The binder covered a largely helical surface of the Zn-dependent peptidase ImmA (M78 family) from Halanaerobiales, where charged side chains lay among aromatic and small nonpolar ones. The starting design was a 64-residue minibinder with two helices. All structures and outcomes here were computed, and none was measured.

Target sequence: MKVAEVIAKNLKELQDEFNLNQTEMGEIIGVTRQTFAKYLDGERVMDSGKLYKLARYFDKEIDFFLSEKTKREKISFMFRADDPENNFDDKLKNKIAKKFKLYHEIIELSDDPVKDYLPEEYKLKIEGNELNKKEKTAIEKIAEKQRRYMWVDDALNINIFTLFEENNINVIAQEIKDANLDAVSAYSEDKGAYIFINDSRDIPEERKIFSAVHELGHLILHRDQYSKDINELKYANTRIKDIREKAADHFAMAFLVPAKVLKNYDYYFDGYIDLDLIIEKKKEFGVSAKSLIMTLNKYGYIDGKILGALFKKLKEAGYDKKEPEPRDYIRKNEKLFALVRKLVIKEKITINKAAEVLNISVLEMRKLAKKWKNYEYRTA

Starting binder: MKEELEKKLRRLKHRIKYLALILDFYKPILDENDPELKKARKYYRKKVKKAKKVMKELRKAEEE

Backbone model:
């Protein structure tokens, strides 16, 4: 491949990565949009001075622009879909895989041990299309063991994102607009465990919490499924896929609302249960109103008729798509920001790399890095 | 017994390192009297105390 064509391909990649148009790219090197387009077509070889300006701006070595790309490294992971017929866009999959790769690179530069501290997996054999009582009880006991492992015990409404990162489960929360995706997880023995959370403002925090614990359920119950090619799973029996989702849902319910702790609420739930009671008590557990109703049904406090009536009342009150009395925003990405701060202060990563990792503009990253450096000088 | 204590101690050390990282991150951006920062400091100290107990148990197991 000719040098001009190699440079053109790398320029297109940067343009897409940083969401810059040809005018903006041209401004970096002092050329018109039309002249920059000739570089993108591979018709003109960019001189070393202009390449140097781009290298400095994007914080790349000159060799980046001159090197042909090989196959990109991928992390094996399990995608979560809303239904069996909902296909993931390859562009979305690649975006999330890139976010996990970037996080892993930050961890490697920080010398953070990866695999020795993961929560223990549990293999559970499930037969049939529905979870039977024995299987549900087994999942509930596994969730209880995980709470003890994480030293949560009987605590309620804890910060799940901090808890996961404390237990070496890496969490990255960023908004992805116009995507029907709440969360996805990835795992490999050599790179560790990762959960992506869609941090859209349109998603209530209670739903983000449940989605995170649901992905923990996959990391605990289905860890051996992450080593498989996602295309291999595309044509898996719908029954098998559905039952794994049901198991992870049951794990999340049992982890967030343990039966042992719920017994302390028998006084409230043994009698008449109206919507106001549900809205009041869901806040104590840190779950959604719908999740609490489902939980009460699954533990036998209410039957299907009462469950249906409560969902109907939620809809009539305007809460079929809105969370009633939603909790406040929960800080996320604490580990990622903390590691990036250390690496930026130590000059182990560039401002542009930090901006890419944190998914913020280079301008915003420069402002943040200046604040971090000023604090270090004041305390030195 | 000894191996289990060593594994538990490595886990505790990792959690303590993580909590220290987070506390160091928040010092320049949160008010020093922030209720959440106070809770985090208390939780950090509780984990250090637990690790010290495990280290004492490990030393006792090595002597036997």
């Amino acid at each position: 491949m000719k040098v001009a064509e190699v440079i053109a391909k790398n320029l297109k990649e940067l343009q897409d990565e940083f969401n810059l148009n040809q005018t903006e790219m041209g401004e970096i090197i002092g050329v018109t949009r039309q002249t920059f387009a000739k570089y993108l077509d591979g018709e003109r070889v960019m001189d070393s001075g202009k390449l140097y300006k781009l290298a400095r701006y994007f914080d790349k070595e000159i060799d980046f622009f001159l090197s042909e790309k090989t196959k990109r490294e991928k992390i094996s992971f399990m995608f979560r879909a809303d239904d069996p017929e909902n296909n993931f866009d390859d562009k979305l999959k690649n975006k999330i895989a890139k976010k996990f790769k970037l996080y892993h690179e930050i961890i490697e530069l920080s010398d953070d041990p990866v695999k020795d501290y993961l929560p223990e997996e549990y293999k559970l054999k499930i037969e049939g299309n529905e979870l039977n009582k024995k299987e549900k009880t087994a999942i509930e006991k596994i969730a209880e063991k995980q709470r003890r492992y994480m030293w949560v015990d009987d605590a309620l409404n804890i910060n799940i994102f901090t808890l996961f990162e404390e237990n070496n489960i890496n969490v990255i929360a960023q908004e992805i607009k116009d995507a029907n995706l709440d969360a996805v997880s990835a795992y490999s023995e050599d790179k560790g465990a990762y959960i992506f959370i869609n941090d859209s403002r349109d998603i209530p925090e209670e739903r983000k919490i449940f989605s995170a614990v649901h992905e923990l359920g996959h990391l605990i119950l289905h860890r051996d499924q992450y080593s498989k090619d996602i295309n291999e799973l595309k044509y898996a029996n719908t029954r098998i896929k559905d039952i794994r989702e049901k198991a992870a849902d049951h794990f999340a319910m049992a982890f967030l609302v343990p039966a042992k702790v719920l017994k302390n609420y028998d006084y409230y739930f043994d009698g008449y249960i109206d919507l106001d009671l549900i809205i009041e008590k869901k806040k104590e557990f840190g779950v959604s109103a719908k999740s609490l109703i489902m939980t009460l049904n699954k533990y036998g406090y209410i039957d299907g008729k009462i469950l249906g009536a409560l969902f109907k009342k939620l809809k009539e009150a305007g809460y079929d798509k809105k969370e009633p009395e939603p909790r406040d925003y929960i800080r996320k990405n604490e580990k990622l920001f903390a590691l990036v701060r250390k690496l930026v202060i130590k000059e182990k990563i560039t401002i542009n790399k930090a901006a890419e990792v944190l998914n913020i503009s280079v301008l915003e990253m420069r402002k943040l890095a200046k604040k971090w450096k000023n604090y270090e000088y004041r305390t030195a | 017994m000894k191996e289990e204590l060593e594994k538990k101690l490595r886990r505790l050390k990792h959690r303590i390192k993580y909590l220290a990282l987070i506390l160091d991150f928040y010092k320049p951006i949160l008010d020093e009297n922030d209720p959440e920062l106070k809770k985090a400091r208390k939780y950090y100290r509780k984990k250090v105390k637990k690790a010290k107990k495990v280290m004492k148990e490990l030393r006792k197991a090595e002597e036997e």

The binder's first helix ran from the target's Y117 and W151, past E165 and E166, to E334, A338 and Y375. Its second helix reached E166 and W151. Each mutant was built on, and compared with, the best design so far. Swaps always refer to binder residues.

The first mutant was R10E+I22F. In the first helix, R10 had rested against the target's Y117, and I22 against E334. The pair was evaluated for its effect on binding, and the predicted call was strongly unfavorable. E10 added a hydrogen bond to Y117, and F22 still met E334, so the contacts did not explain the loss. Both swaps were dropped.

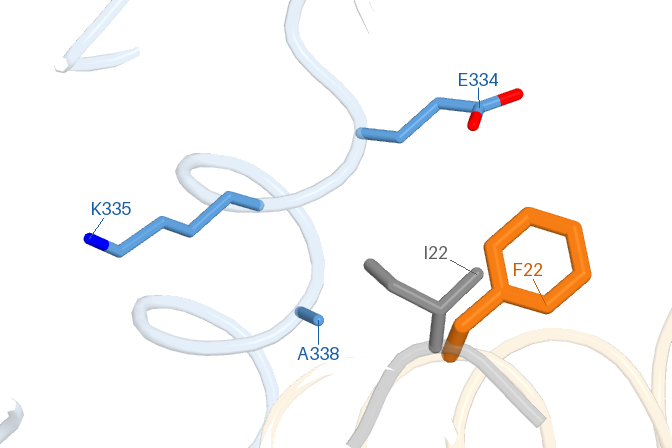
I22F near the target's E334, K335 and A338, with the old side chain gray, the new one orange and target residues blue. Dashes in these pictures mark polar contacts in a single prediction; the text goes by what most predictions agree on, which may be fewer bonds.

Next came Y43R, in the second helix, where the tyrosine had leaned on the target's E166 and hydrogen-bonded to it. This swap helped predicted binding and was carried forward. R43 formed a salt bridge with E166, while the binder's Y18 gained the target's T162 and its D24 paired with R341. A positive side chain plausibly suited this acidic spot better than a ring.

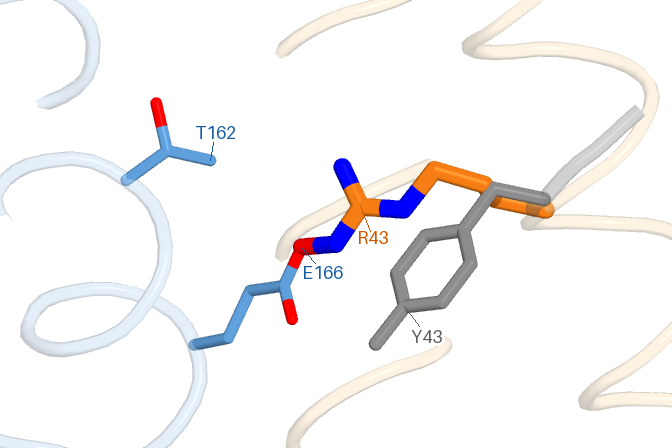
Y43R with the target's T162 and E166.

R15W+K27M replaced an arginine that had touched the target's M150, W151 and E166, hydrogen-bonding to N167 and the M150 backbone, and a lysine that had only grazed Y375. With these swaps, the binder was expected to underperform the best design so far. W15 kept those neighbors but hydrogen-bonded to the E166 backbone instead, and M27 stayed peripheral. Salt bridges from binder K17 to D112 and from D24 to R341 disappeared. The bulky indole may have shifted the helix, though it was not tested alone.

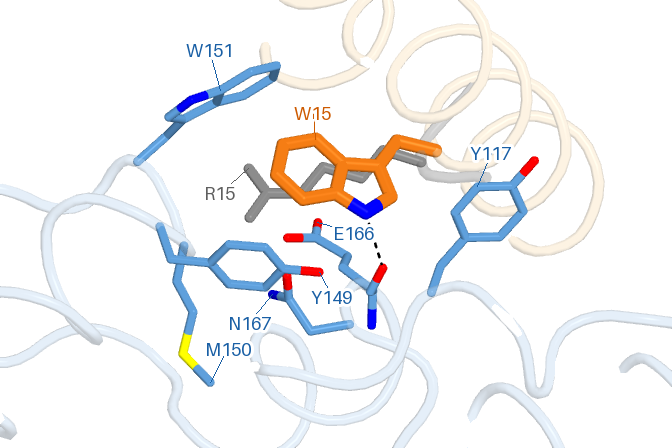
R15W among the target's Y117, Y149, M150, W151, E166 and N167.

K27F+P28L changed the same lysine and the adjacent proline, which had sat against the target's Y375. In the model, the pair seemed to leave complex formation about unaffected and was not kept. L28 reached R341 as well as Y375, while F27 merely brushed R378. Extra nonpolar bulk apparently offered little at this edge.

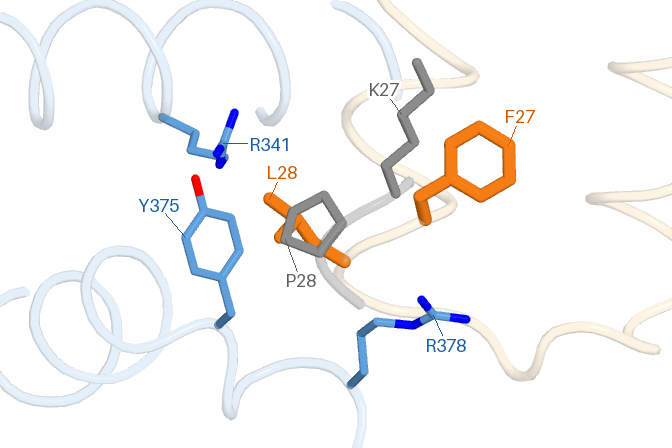
K27F+P28L near the target's R341, Y375 and R378.

K27S shortened that lysine, with its faint touch on Y375, and altered nothing else. Judged against the best design so far, it conferred essentially no change in predicted binding. The serine made no lasting contact with the target, suggesting that position 27 contributed little.

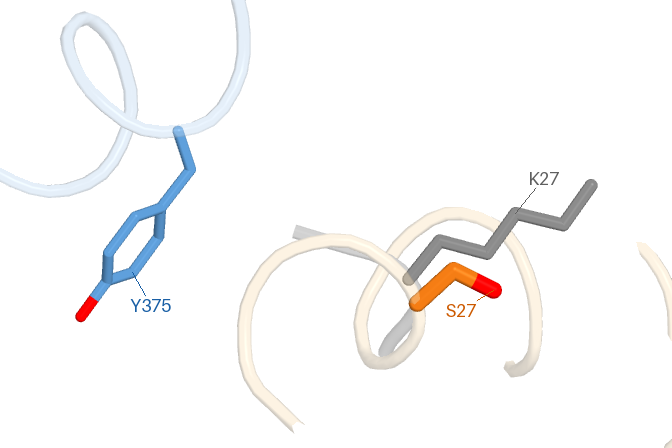
K27S beside the target's Y375.

Y18K+I22F altered the middle of the first helix. Y18 had lain across the target's T162, E165 and E166, with a hydrogen bond to E165, and I22 had met E334. The pair left the design a far weaker predicted binder. The model could not place it reliably, so no new contacts could be read. Losing the ring at 18, crowding position 22, or both could have been responsible.

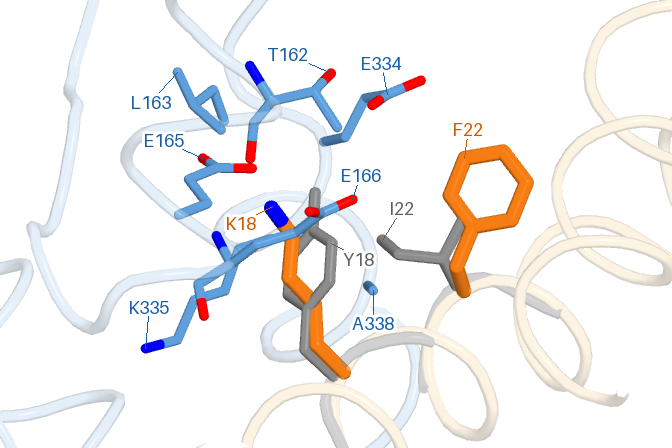
Y18K+I22F laid onto the earlier design's pose, with the target's T162, L163, E165, E166, E334, K335 and A338.

R11Q+Y18F removed that tyrosine's hydroxyl and replaced an arginine that had touched the target's Y117, Y149 and W151 and hydrogen-bonded to the Y149 backbone. The computed call on binding was neutral. Q11 retained both target tyrosines, and F18 covered the same residues as Y18, plus K335. Both hydrogen bonds were gone, which suggested that the ring at 18 mattered more than its hydroxyl.

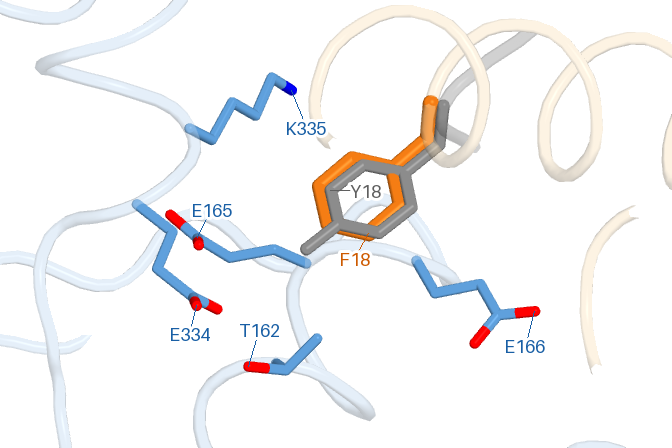
Y18F with the target's T162, E165, E166, E334 and K335.

R11M+R15H exchanged both arginines, one by the target's Y117, Y149 and W151, the other by M150, W151, E166 and N167. Predicted binding hardly changed. M11 stayed against the tyrosines, and H15 kept W151, E166 and the hydrogen bond to N167. Neither arginine appeared essential, perhaps partly because the binder's K47 now formed a salt bridge with E166.

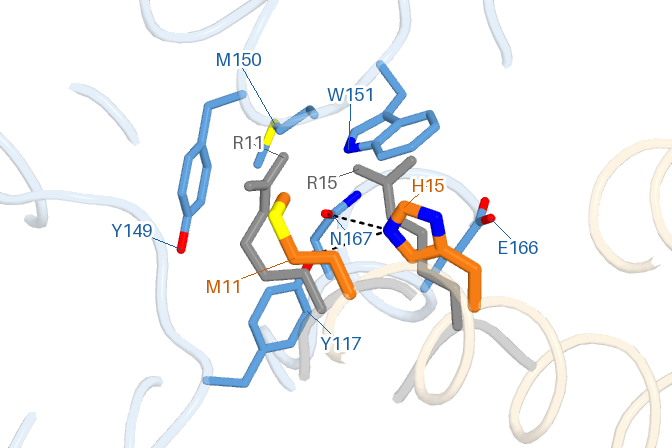
R11M+R15H among the target's Y117, Y149, M150, W151, E166 and N167.

In K17G+L21F, the lysine had been paired with the target's D112, and the leucine had nestled against A338, L339 and K342. This mutant was expected to bind less well than the best design so far. G17 no longer reached the target, F21 lost K342, and the salt bridge from binder D24 to R341 broke, although D34 gained one with R331. Glycine may have loosened the helix, or the ring may have fitted poorly; the pairing left this unresolved.

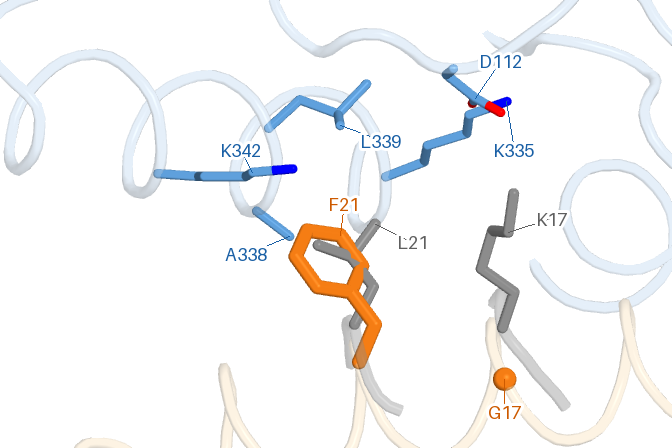
K17G+L21F with the target's D112, K335, A338, L339 and K342.

K47L replaced a second-helix lysine that had lain against the target's W151. It seemed to leave modelled complex formation much as it was. Leucine held the same contact, probably because either aliphatic chain could cover the indole. The binder's K17 lost its salt bridge to D112 without evident cost.

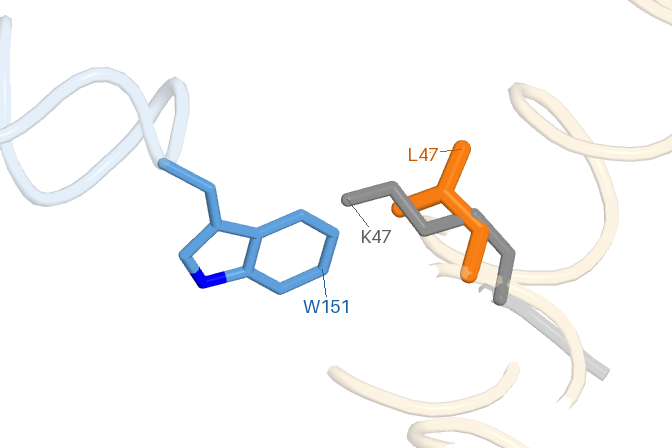
K47L beside the target's W151.

I29V+R43I trimmed an isoleucine that had skimmed the target's W372 and removed the arginine paired with E166. It conferred no clear change in predicted binding. Neither new side chain kept a regular contact with the target. The salt bridge therefore looked dispensable, and the earlier gain from Y43R may have owed something to removing the tyrosine.

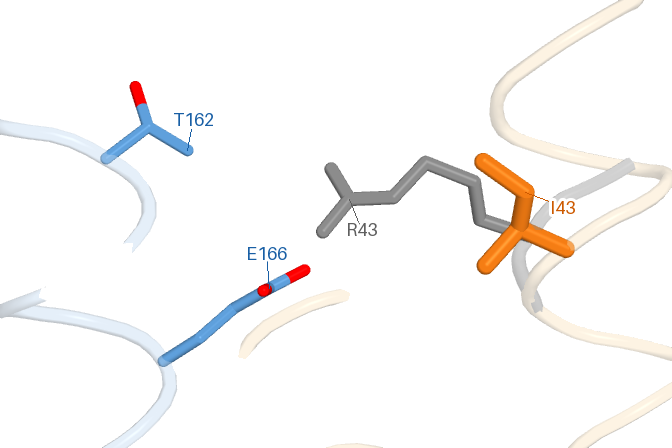
R43I with the target's T162 and E166.

H14F+K47L combined the leucine swap by the target's W151 with a change to a histidine that had touched V114, Y117 and N168. It left the design an about equally good binder in the prediction. F14 traded Y117 for E166, and L47 drifted off W151 as the binder's K50 moved in. These exchanges may have balanced out, and R43 remained the only adopted change.

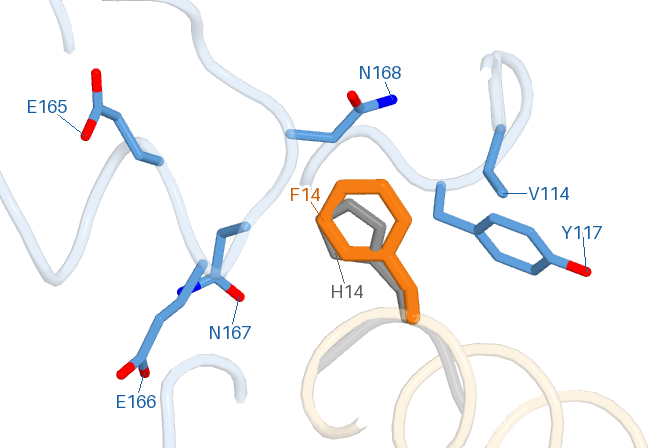
H14F among the target's V114, Y117, E165, E166, N167 and N168.

R15Q+F25Y changed the arginine by the target's M150, W151, E166 and N167, and a phenylalanine seated against F337, A338, R341 and W372. The predicted effect on binding was favorable, and both swaps were carried forward. Q15 gave up M150 but kept the hydrogen bond to N167, Y25 held the same neighbors, and the binder's K47 paired with E166. Those contacts did not single out a cause, as R11M+R15H had produced similar ones without a gain.

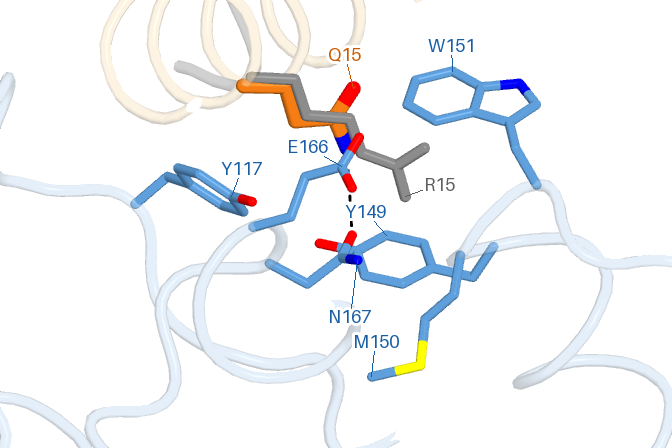
R15Q among the target's Y117, Y149, M150, W151, E166 and N167.

I22F+Y25K replaced the isoleucine against the target's E334 and the new tyrosine against F337, A338, R341 and W372. It badly hurt predicted binding, and no trustworthy arrangement of the complex emerged. Lysine would have taken a ring off a mostly nonpolar patch and put positive charge near R341. However, I22F had now appeared in every large loss, making it a suspect too, though never an isolated one.

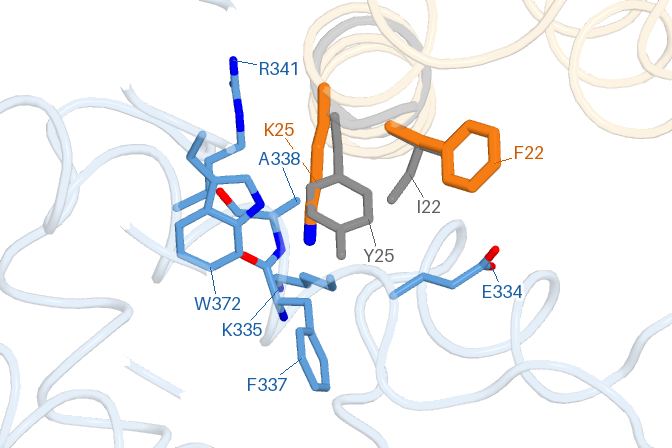
I22F+Y25K laid onto the earlier design's pose, with the target's E334, K335, F337, A338, R341 and W372.

Y26R+E36Y involved both helices. Y26 had touched the target's R331 and hydrogen-bonded to E334, while E36 had only just reached R331. With both swaps, the binder was expected to outbind the best design so far, and they were kept. R26 formed a salt bridge with E334, despite the like charge of R331 nearby. Y36 lay against both residues and hydrogen-bonded to E334. It seemed to inherit the old tyrosine's role, so the two swaps may have worked together.

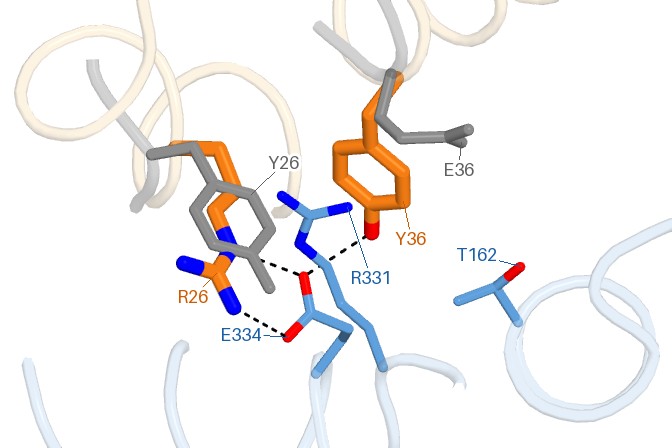
Y26R+E36Y with the target's T162, R331 and E334.

I22V+L30Q shortened the isoleucine on the target's E334 and made polar a loop leucine that had rested on R331. The pair seemed to disfavor complex formation in the model and was dropped. Both new residues kept only a glancing touch, while binder Y36 lost its hydrogen bond to E334 and I29 left Y375. Thinner nonpolar packing probably loosened this end of the interface.

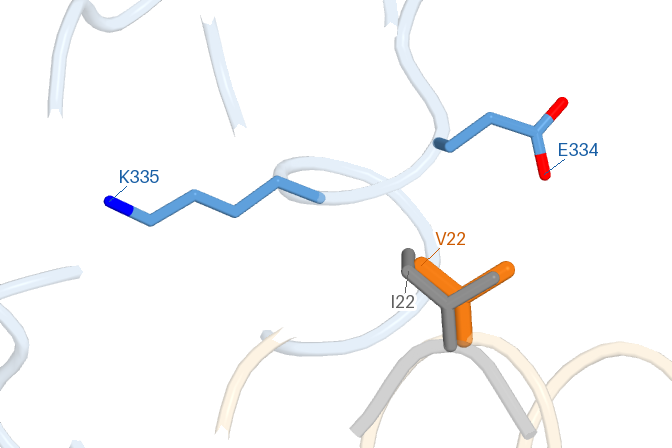
I22V near the target's E334 and K335.

The best design overall carried R15Q+F25Y+Y26R+E36Y+Y43R. It was predicted to bind far better than the start, with a confidently modelled interface.

Final binder: MKEELEKKLRRLKHQIKYLALILDYRKPILDENDPYLKKARKRYRKKVKKAKKVMKELRKAEEE

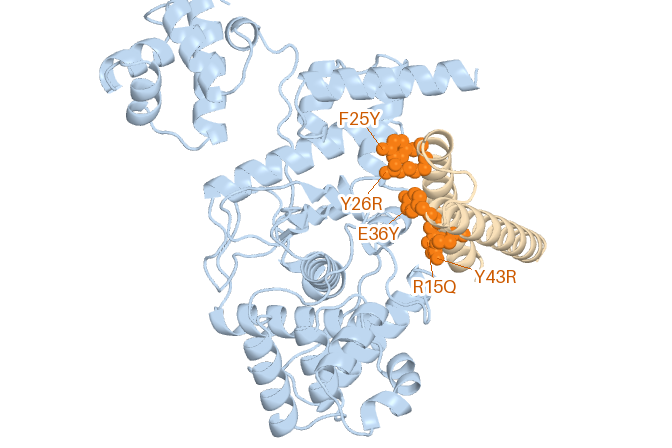
The whole final complex, with the target pale blue, the binder pale orange and side chains that differ from the start as orange spheres.

Taken together, the predictions favored a first helix with an aromatic ring at 18 over the target's E165 and E166, leucine at 21 against A338 and L339, isoleucine at 22 against E334, and an aromatic ring at 25 by F337 and R341. Around these, they favored arginine at 43 facing E166, although isoleucine was tolerated, and arginine at 26 together with tyrosine at 36 by E334 and R331. Position 15 accepted polar side chains that hydrogen-bonded to N167, while 11, 14, 27, 28 and 47 showed some latitude.

The predictions argued against resizing I22, replacing either central ring with lysine, tryptophan at 15, glycine at 17 with phenylalanine at 21, and glutamine at 30. Each warning came from paired swaps, so the individual blame remained uncertain.